# Antibody variants against the PanD regulatory factor

The target is the PanD regulatory factor of Escherichia coli, and the binder is an antibody Fv.

Target sequence: MKLTIIRLEKFSDQDRIDLQKIWPEYSPSSLQVDDNHRIYAARFNERLLAAVRVTLSGTEGALDSLRVREVTRRRGVGQYLLEEVLRNNPGVSCWWMADAGVEDRGVMTAFMQALGFTAQQGGWEKC

Starting design: VH: QVQLVQSGAEVKKPGSSVKVSCKASGGSITNYVNHWVRQAPGQGLEWMGGITPSSGTADYNQRFKGRVTITADESTSTAYMELSSLRSEDTAVYYCARMDIMNPFLLVMDYWGQGTLVTVSS VL: DIVMTQTPLSLSVTPGQPASISCRSSQSDKKGNLTRRLHWYLQKPGQSPQLLIYFASKRFSGVPDRFSGSGSGTDFTLKISRVEAEDVGVYYCMQGLLLPYTFGQGTKLEIK

The site spans strands bearing aromatic W96 and acidic E60 and E125, loops around D99 and Q121, and helix residue R105. Binder residues are prefixed H: (heavy) or L: (light), target residues have no prefix, and numbering is sequential along each chain. All structures and outcomes here are computed, not measured.

## Round 1

Introduced into the starting design, H:T30R+H:N34I+H:F105Y gives slightly improved predicted affinity. In CDR-H3, H:Y105 keeps the ring contacts with S57 and E60 but leaves T55. H:R30 grazes G101, position H:34 stays off the target, and L:K31 loses its hydrogen bond to the C127 backbone. These contacts do not explain the gain. All three substitutions carry forward.

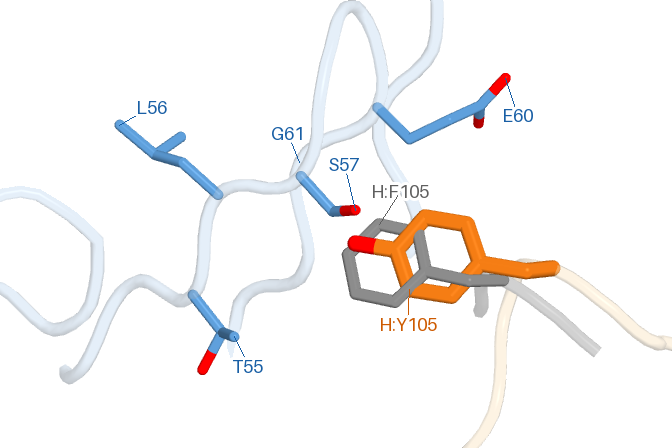
H:F105Y beside T55, S57 and E60, with the old side chain gray, the new one orange and target residues blue. The close-ups each come from a single predicted structure, whose polar contacts are dashed; the text counts only contacts that most of the models share.

## Round 2

Given H:S54A+H:M99T, the model expects slightly better binding. In CDR-H2, H:A54 trades the serine's hydrogen bond to the D99 backbone for nonpolar contact with A100, while the shorter H:T99 lets go of Q121. H:R30 and L:K31 gain hydrogen bonds to the backbones of A100 and C127, respectively, which may outweigh those losses. Both substitutions are kept.

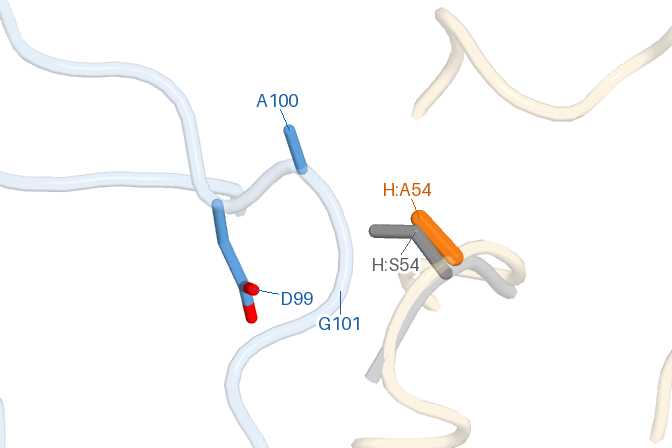
H:S54A beside D99, A100 and G101.

## Round 3

After H:Y32W+H:Y105F+L:K30P, the binder is predicted to hold on about as tightly as the best design so far. Either ring at H:105 meets S57 and E60, and the other two positions make no lasting contact before or after. H:A54 and H:S55 engage R105, but H:R30 loses its A100 bond and nears the like charge of R105, so gains and losses may cancel. The round 2 design stays.

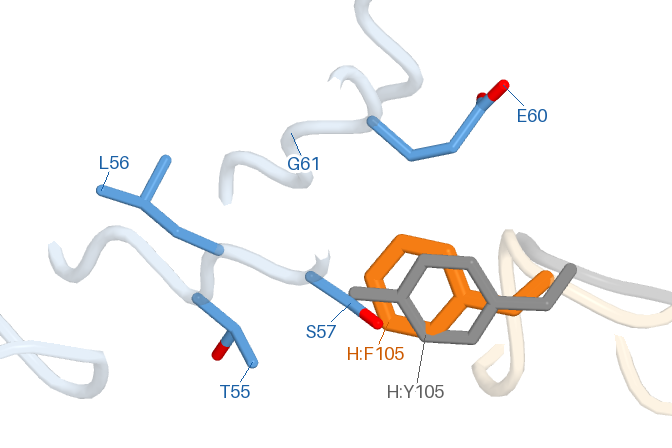
H:Y105F beside T55, S57 and E60.

## Round 4

In the H:Y105F+H:L106I+L:T35P variant, the modelled hold is essentially unchanged. H:F105 adds contact with T55, while H:106 and L:35 remain off the target. Q121 swaps its hydrogen bond from H:H35 to L:Y101, and H:T52 moves from D99 to the G122 backbone, apparently an even exchange. Nothing carries forward.

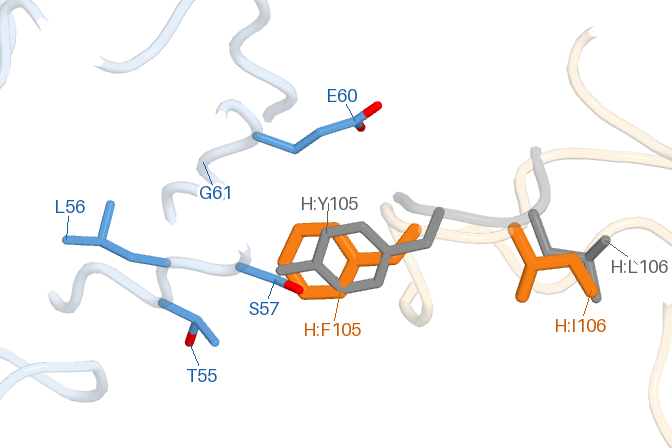
H:Y105F+H:L106I with T55, S57 and E60.

## Round 5

Introducing H:A54S+H:Y105F leaves predicted affinity about the same. The serine hydroxyl bonds to the D99 backbone again, replacing alanine's contact with A100, and H:F105 reaches T55. New contacts with R105 and D64 may offset the loss of the H:R30 bond to A100 and of L:R37 packing against Q120. The pair is not kept.

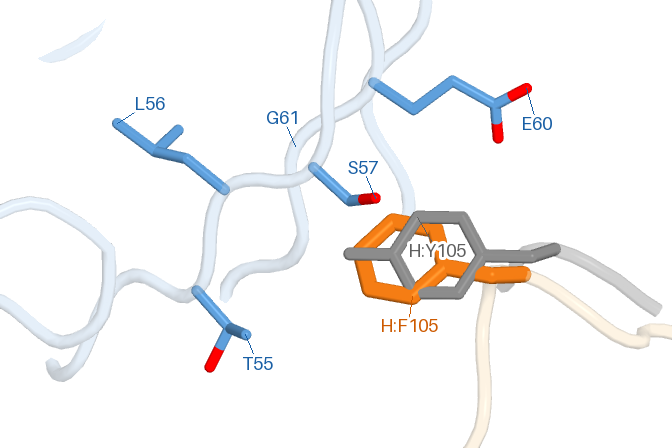
H:Y105F near T55, S57 and E60.

## Round 6

Given H:P104F+L:K31A+L:L97Q, the model expects much the same binding. The larger H:F104 retains proline's contacts with A62 and W96 and spreads over T55, S57, E60 and G61. L:A31 lacks the amine to bond with C127, and L:Q97 only brushes Q120, as leucine does. An aromatic ring evidently fits at H:104, without net benefit in this combination. The round 2 design stays.

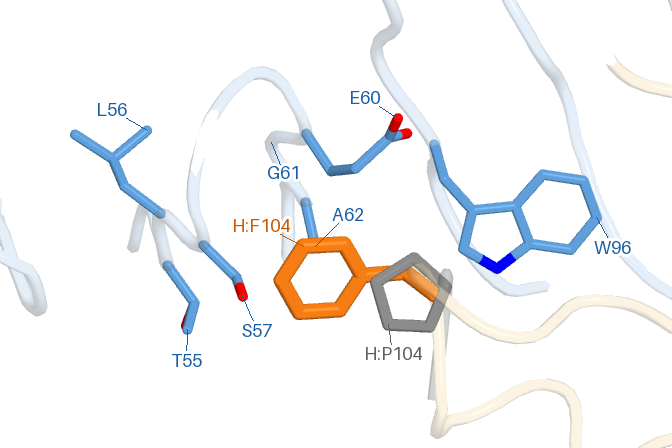
H:P104F beside T55, E60, A62 and W96.

## Round 7

After H:I101F+H:P104M+L:R36H, the predicted hold is far looser than that of the best design so far. The binder cannot be placed reliably, so only the old contacts offer clues. H:I101 bonds through its backbone to W96 and nestles against W96, A98 and G122, H:P104 meets A62 and W96, and L:R36 forms salt bridges with E60 and E125. Phenylalanine may crowd its site, and a shorter, mostly neutral histidine probably cannot span both acids, but the effects are not separable. The variant is dropped.

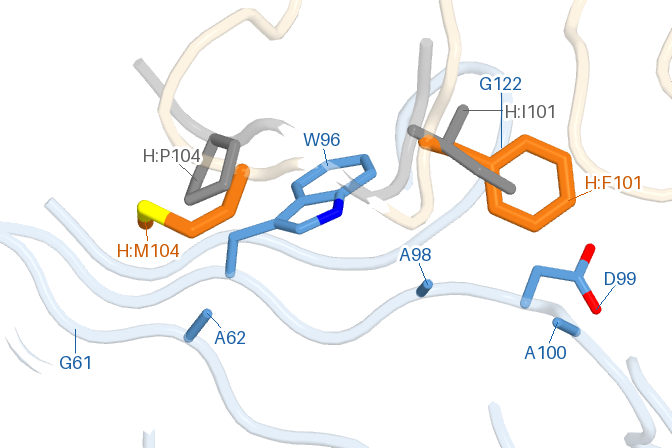
H:I101F+H:P104M with A62, W96, A98 and G122.

## Round 8

In the H:P104V+L:R36N variant, the computed hold is far weaker, again without a dependable binding geometry. Asparagine lacks arginine's reach and charge for E60 and E125, while valine removes proline's backbone constraint next to W96. Since H:104 accepts phenylalanine in round 6, lost salt bridges are a plausible cause, though L:R36 is never changed alone. Neither substitution is kept.

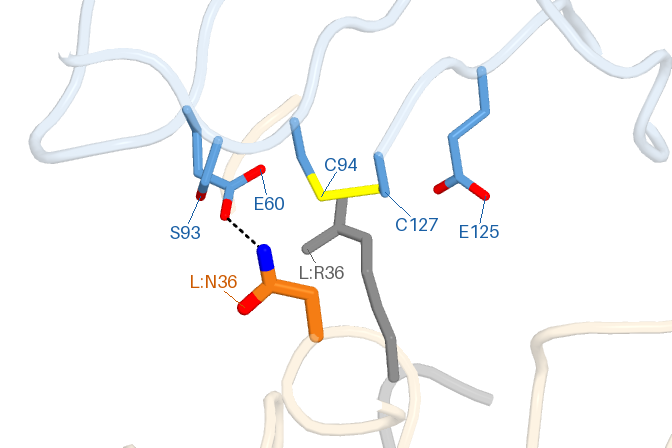
L:R36N with E60, C94, E125 and C127.

## Round 9

Introduced into the binder, H:A54S+L:F60A slightly lowers predicted affinity. H:S54 again exchanges A100 contact for a bond to the D99 backbone, and H:R30 loses its A100 bond. Neither residue at L:60 has a stable target contact. Similar changes accompany a neutral result in round 5, so the contacts leave this dip unexplained. The pair is discarded.

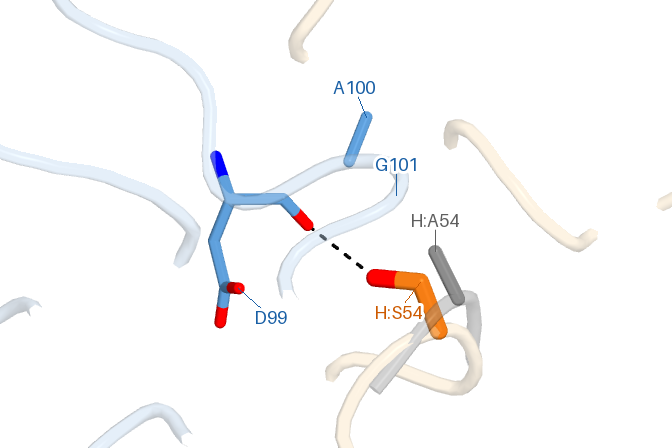
H:A54S beside D99, A100 and G101.

## Round 10

With H:Y105F+L:G96S, expected binding is essentially unaltered. H:F105 extends to T55, L56 and G61, while L:S96 gives up glycine's faint contact with Q120. Hydrogen bonds around Q121 and G122 rearrange as in round 4, and H:R30 releases the A100 backbone. Wider ring contact brings no net gain here, and the round 2 design stays.

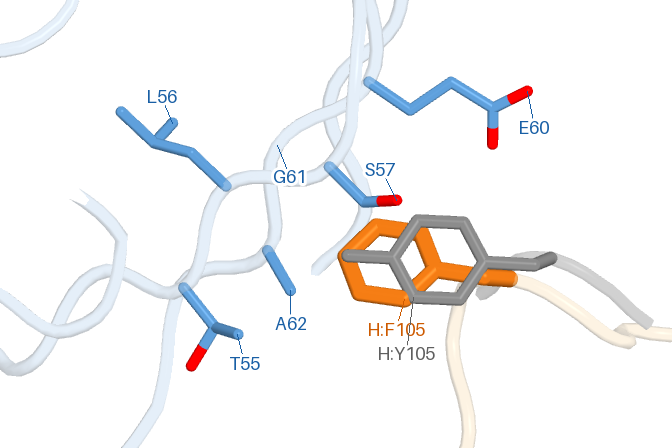
H:Y105F beside T55, L56, S57, E60 and G61.

## Round 11

After H:L107W+L:R37H, the binder is predicted to hold on more loosely than the best design so far. H:W107 keeps leucine's contact with W96 and adds G122 and G123, but H:I101 loses its backbone bond to W96. L:H37 leaves Q120 and offers E125 a hydrogen bond in place of a salt bridge. Extra bulk, lost charge or both may be responsible. Neither substitution carries forward.

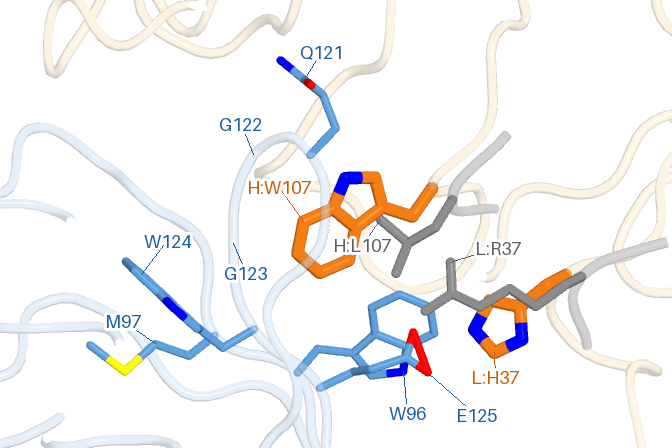
H:L107W+L:R37H with W96, G122, G123 and E125.

## Round 12

In the H:T52Q+H:A54K variant, the modelled hold is far weaker, and no trustworthy arrangement of the complex emerges. The small H:T52 and H:A54 lie against D99 and A100, respectively. Longer side chains may not fit so near this loop, even though lysine complements the charge of D99. The pair is dropped.

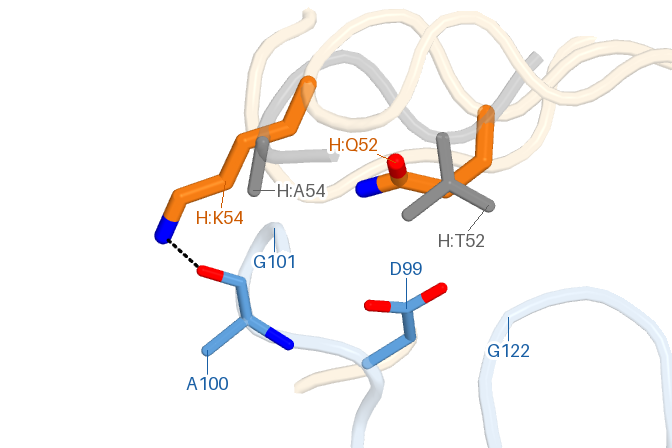
H:T52Q+H:A54K with D99, A100, G101 and G122.

## Round 13

Introducing H:T52K+L:Y101L severely compromises predicted affinity and leaves the binder's placement uncertain. Beforehand, H:T52 touches D99 and the L:Y101 ring rests against Q121. As in round 12, a long residue at H:52 may crowd the loop, although leucine may also be a poor neighbor for polar Q121. The round 2 design stays.

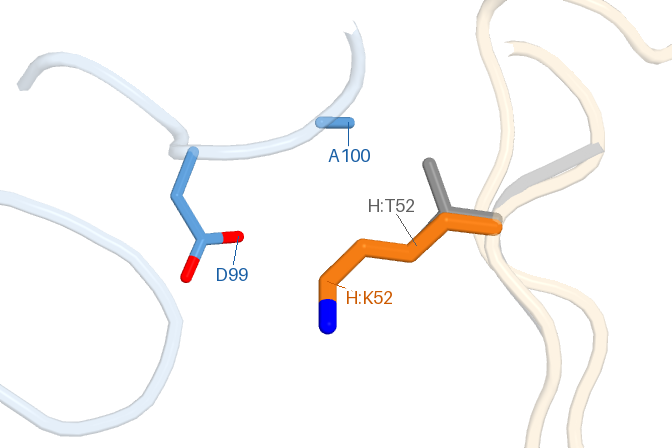
H:T52K near D99 and A100, with the old binder overlaid on the new pose.

## Round 14

Given H:A54T+H:Y105S, the model expects about the same binding. H:T54 keeps contact with A100 and adds hydrogen bonds to the D99 and G101 backbones. The small H:S105 loses S57 and E60, and H:P104 leaves A62. Either the new bonds compensate or the ring at H:105 contributes little. The pair is not kept.

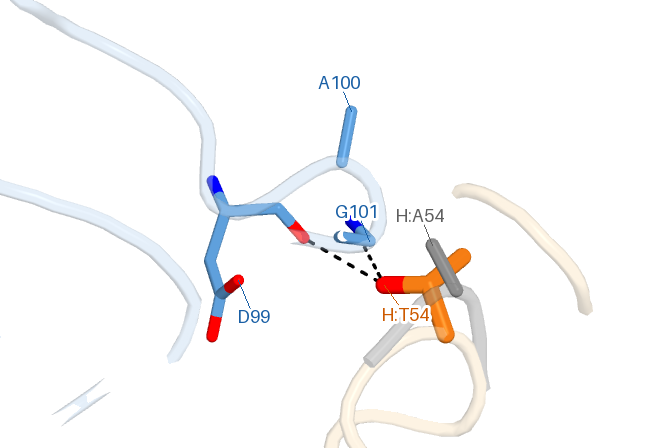
H:A54T beside D99, A100 and G101.

## Round 15

After H:Y105F+L:Y101K, the binder is predicted to hold on more tightly than the best design so far. H:F105 adds T55 and G61, and L:K101 in CDR-L3 replaces ring packing against Q121 with a hydrogen bond. H:H35 loses its Q121 bond, and H:T52 and H:S55 lose their D99 contacts. Lysine's flexible donor may suit the glutamine, since H:Y105F gives no gain in earlier combinations, but neither substitution is tested alone. Both are kept.

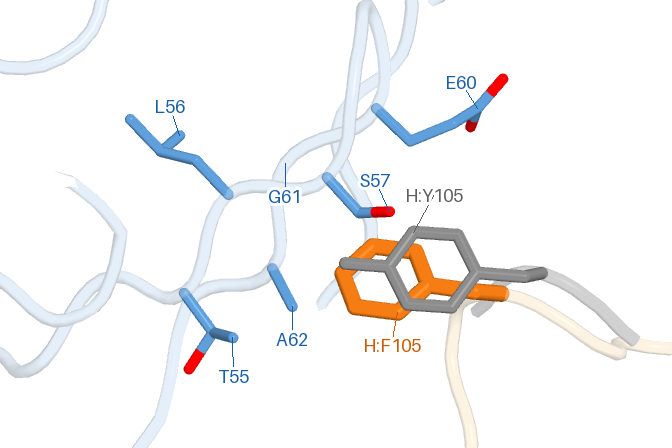
H:Y105F beside T55, S57, E60 and G61.

## The resulting design and the target's preferences

The best design overall comes from round 15 and carries H:T30R+H:N34I+H:S54A+H:M99T+L:Y101K, with H:105 back at its original phenylalanine. Its predicted binding is far better than that of the start, and its interface is modelled with moderate confidence.

Final design: VH: QVQLVQSGAEVKKPGSSVKVSCKASGGSIRNYVIHWVRQAPGQGLEWMGGITPASGTADYNQRFKGRVTITADESTSTAYMELSSLRSEDTAVYYCARTDIMNPFLLVMDYWGQGTLVTVSS VL: DIVMTQTPLSLSVTPGQPASISCRSSQSDKKGNLTRRLHWYLQKPGQSPQLLIYFASKRFSGVPDRFSGSGSGTDFTLKISRVEAEDVGVYYCMQGLLLPKTFGQGTKLEIK

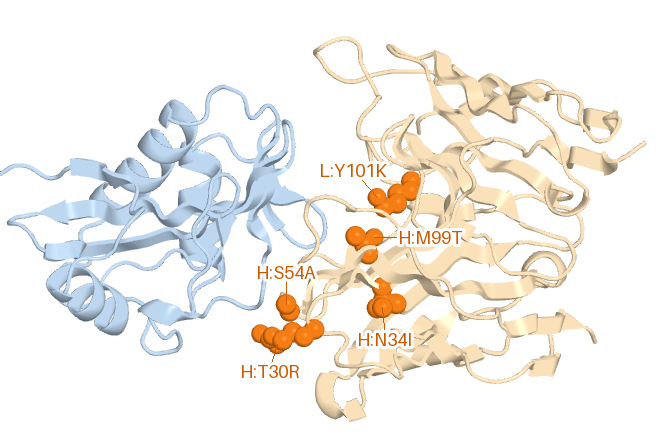
The final complex, with the target pale blue, the binder pale orange and side chains that differ from the start as orange spheres.

The predictions favor a hydrophobic CDR-H3 around W96, built from H:I101, H:P104 and H:L107, with the backbone hydrogen bond of H:I101 intact. Beside it, they favor long, positive side chains: L:R36 for E60 and E125, and L:R37 for E125. Near the D99 and Q121 loops, they favor compact residues, with threonine at H:52 and alanine at H:54, where serine and threonine also appear tolerable. Lysine at L:101, bonding to Q121, does well together with phenylalanine at H:105, an otherwise permissive position.

Because the substitutions come in groups, the cautions are inferences. The predictions disfavor combinations that remove either of those arginines, enlarge H:I101 or H:L107 to an aromatic residue, or put long side chains at H:52 and H:54.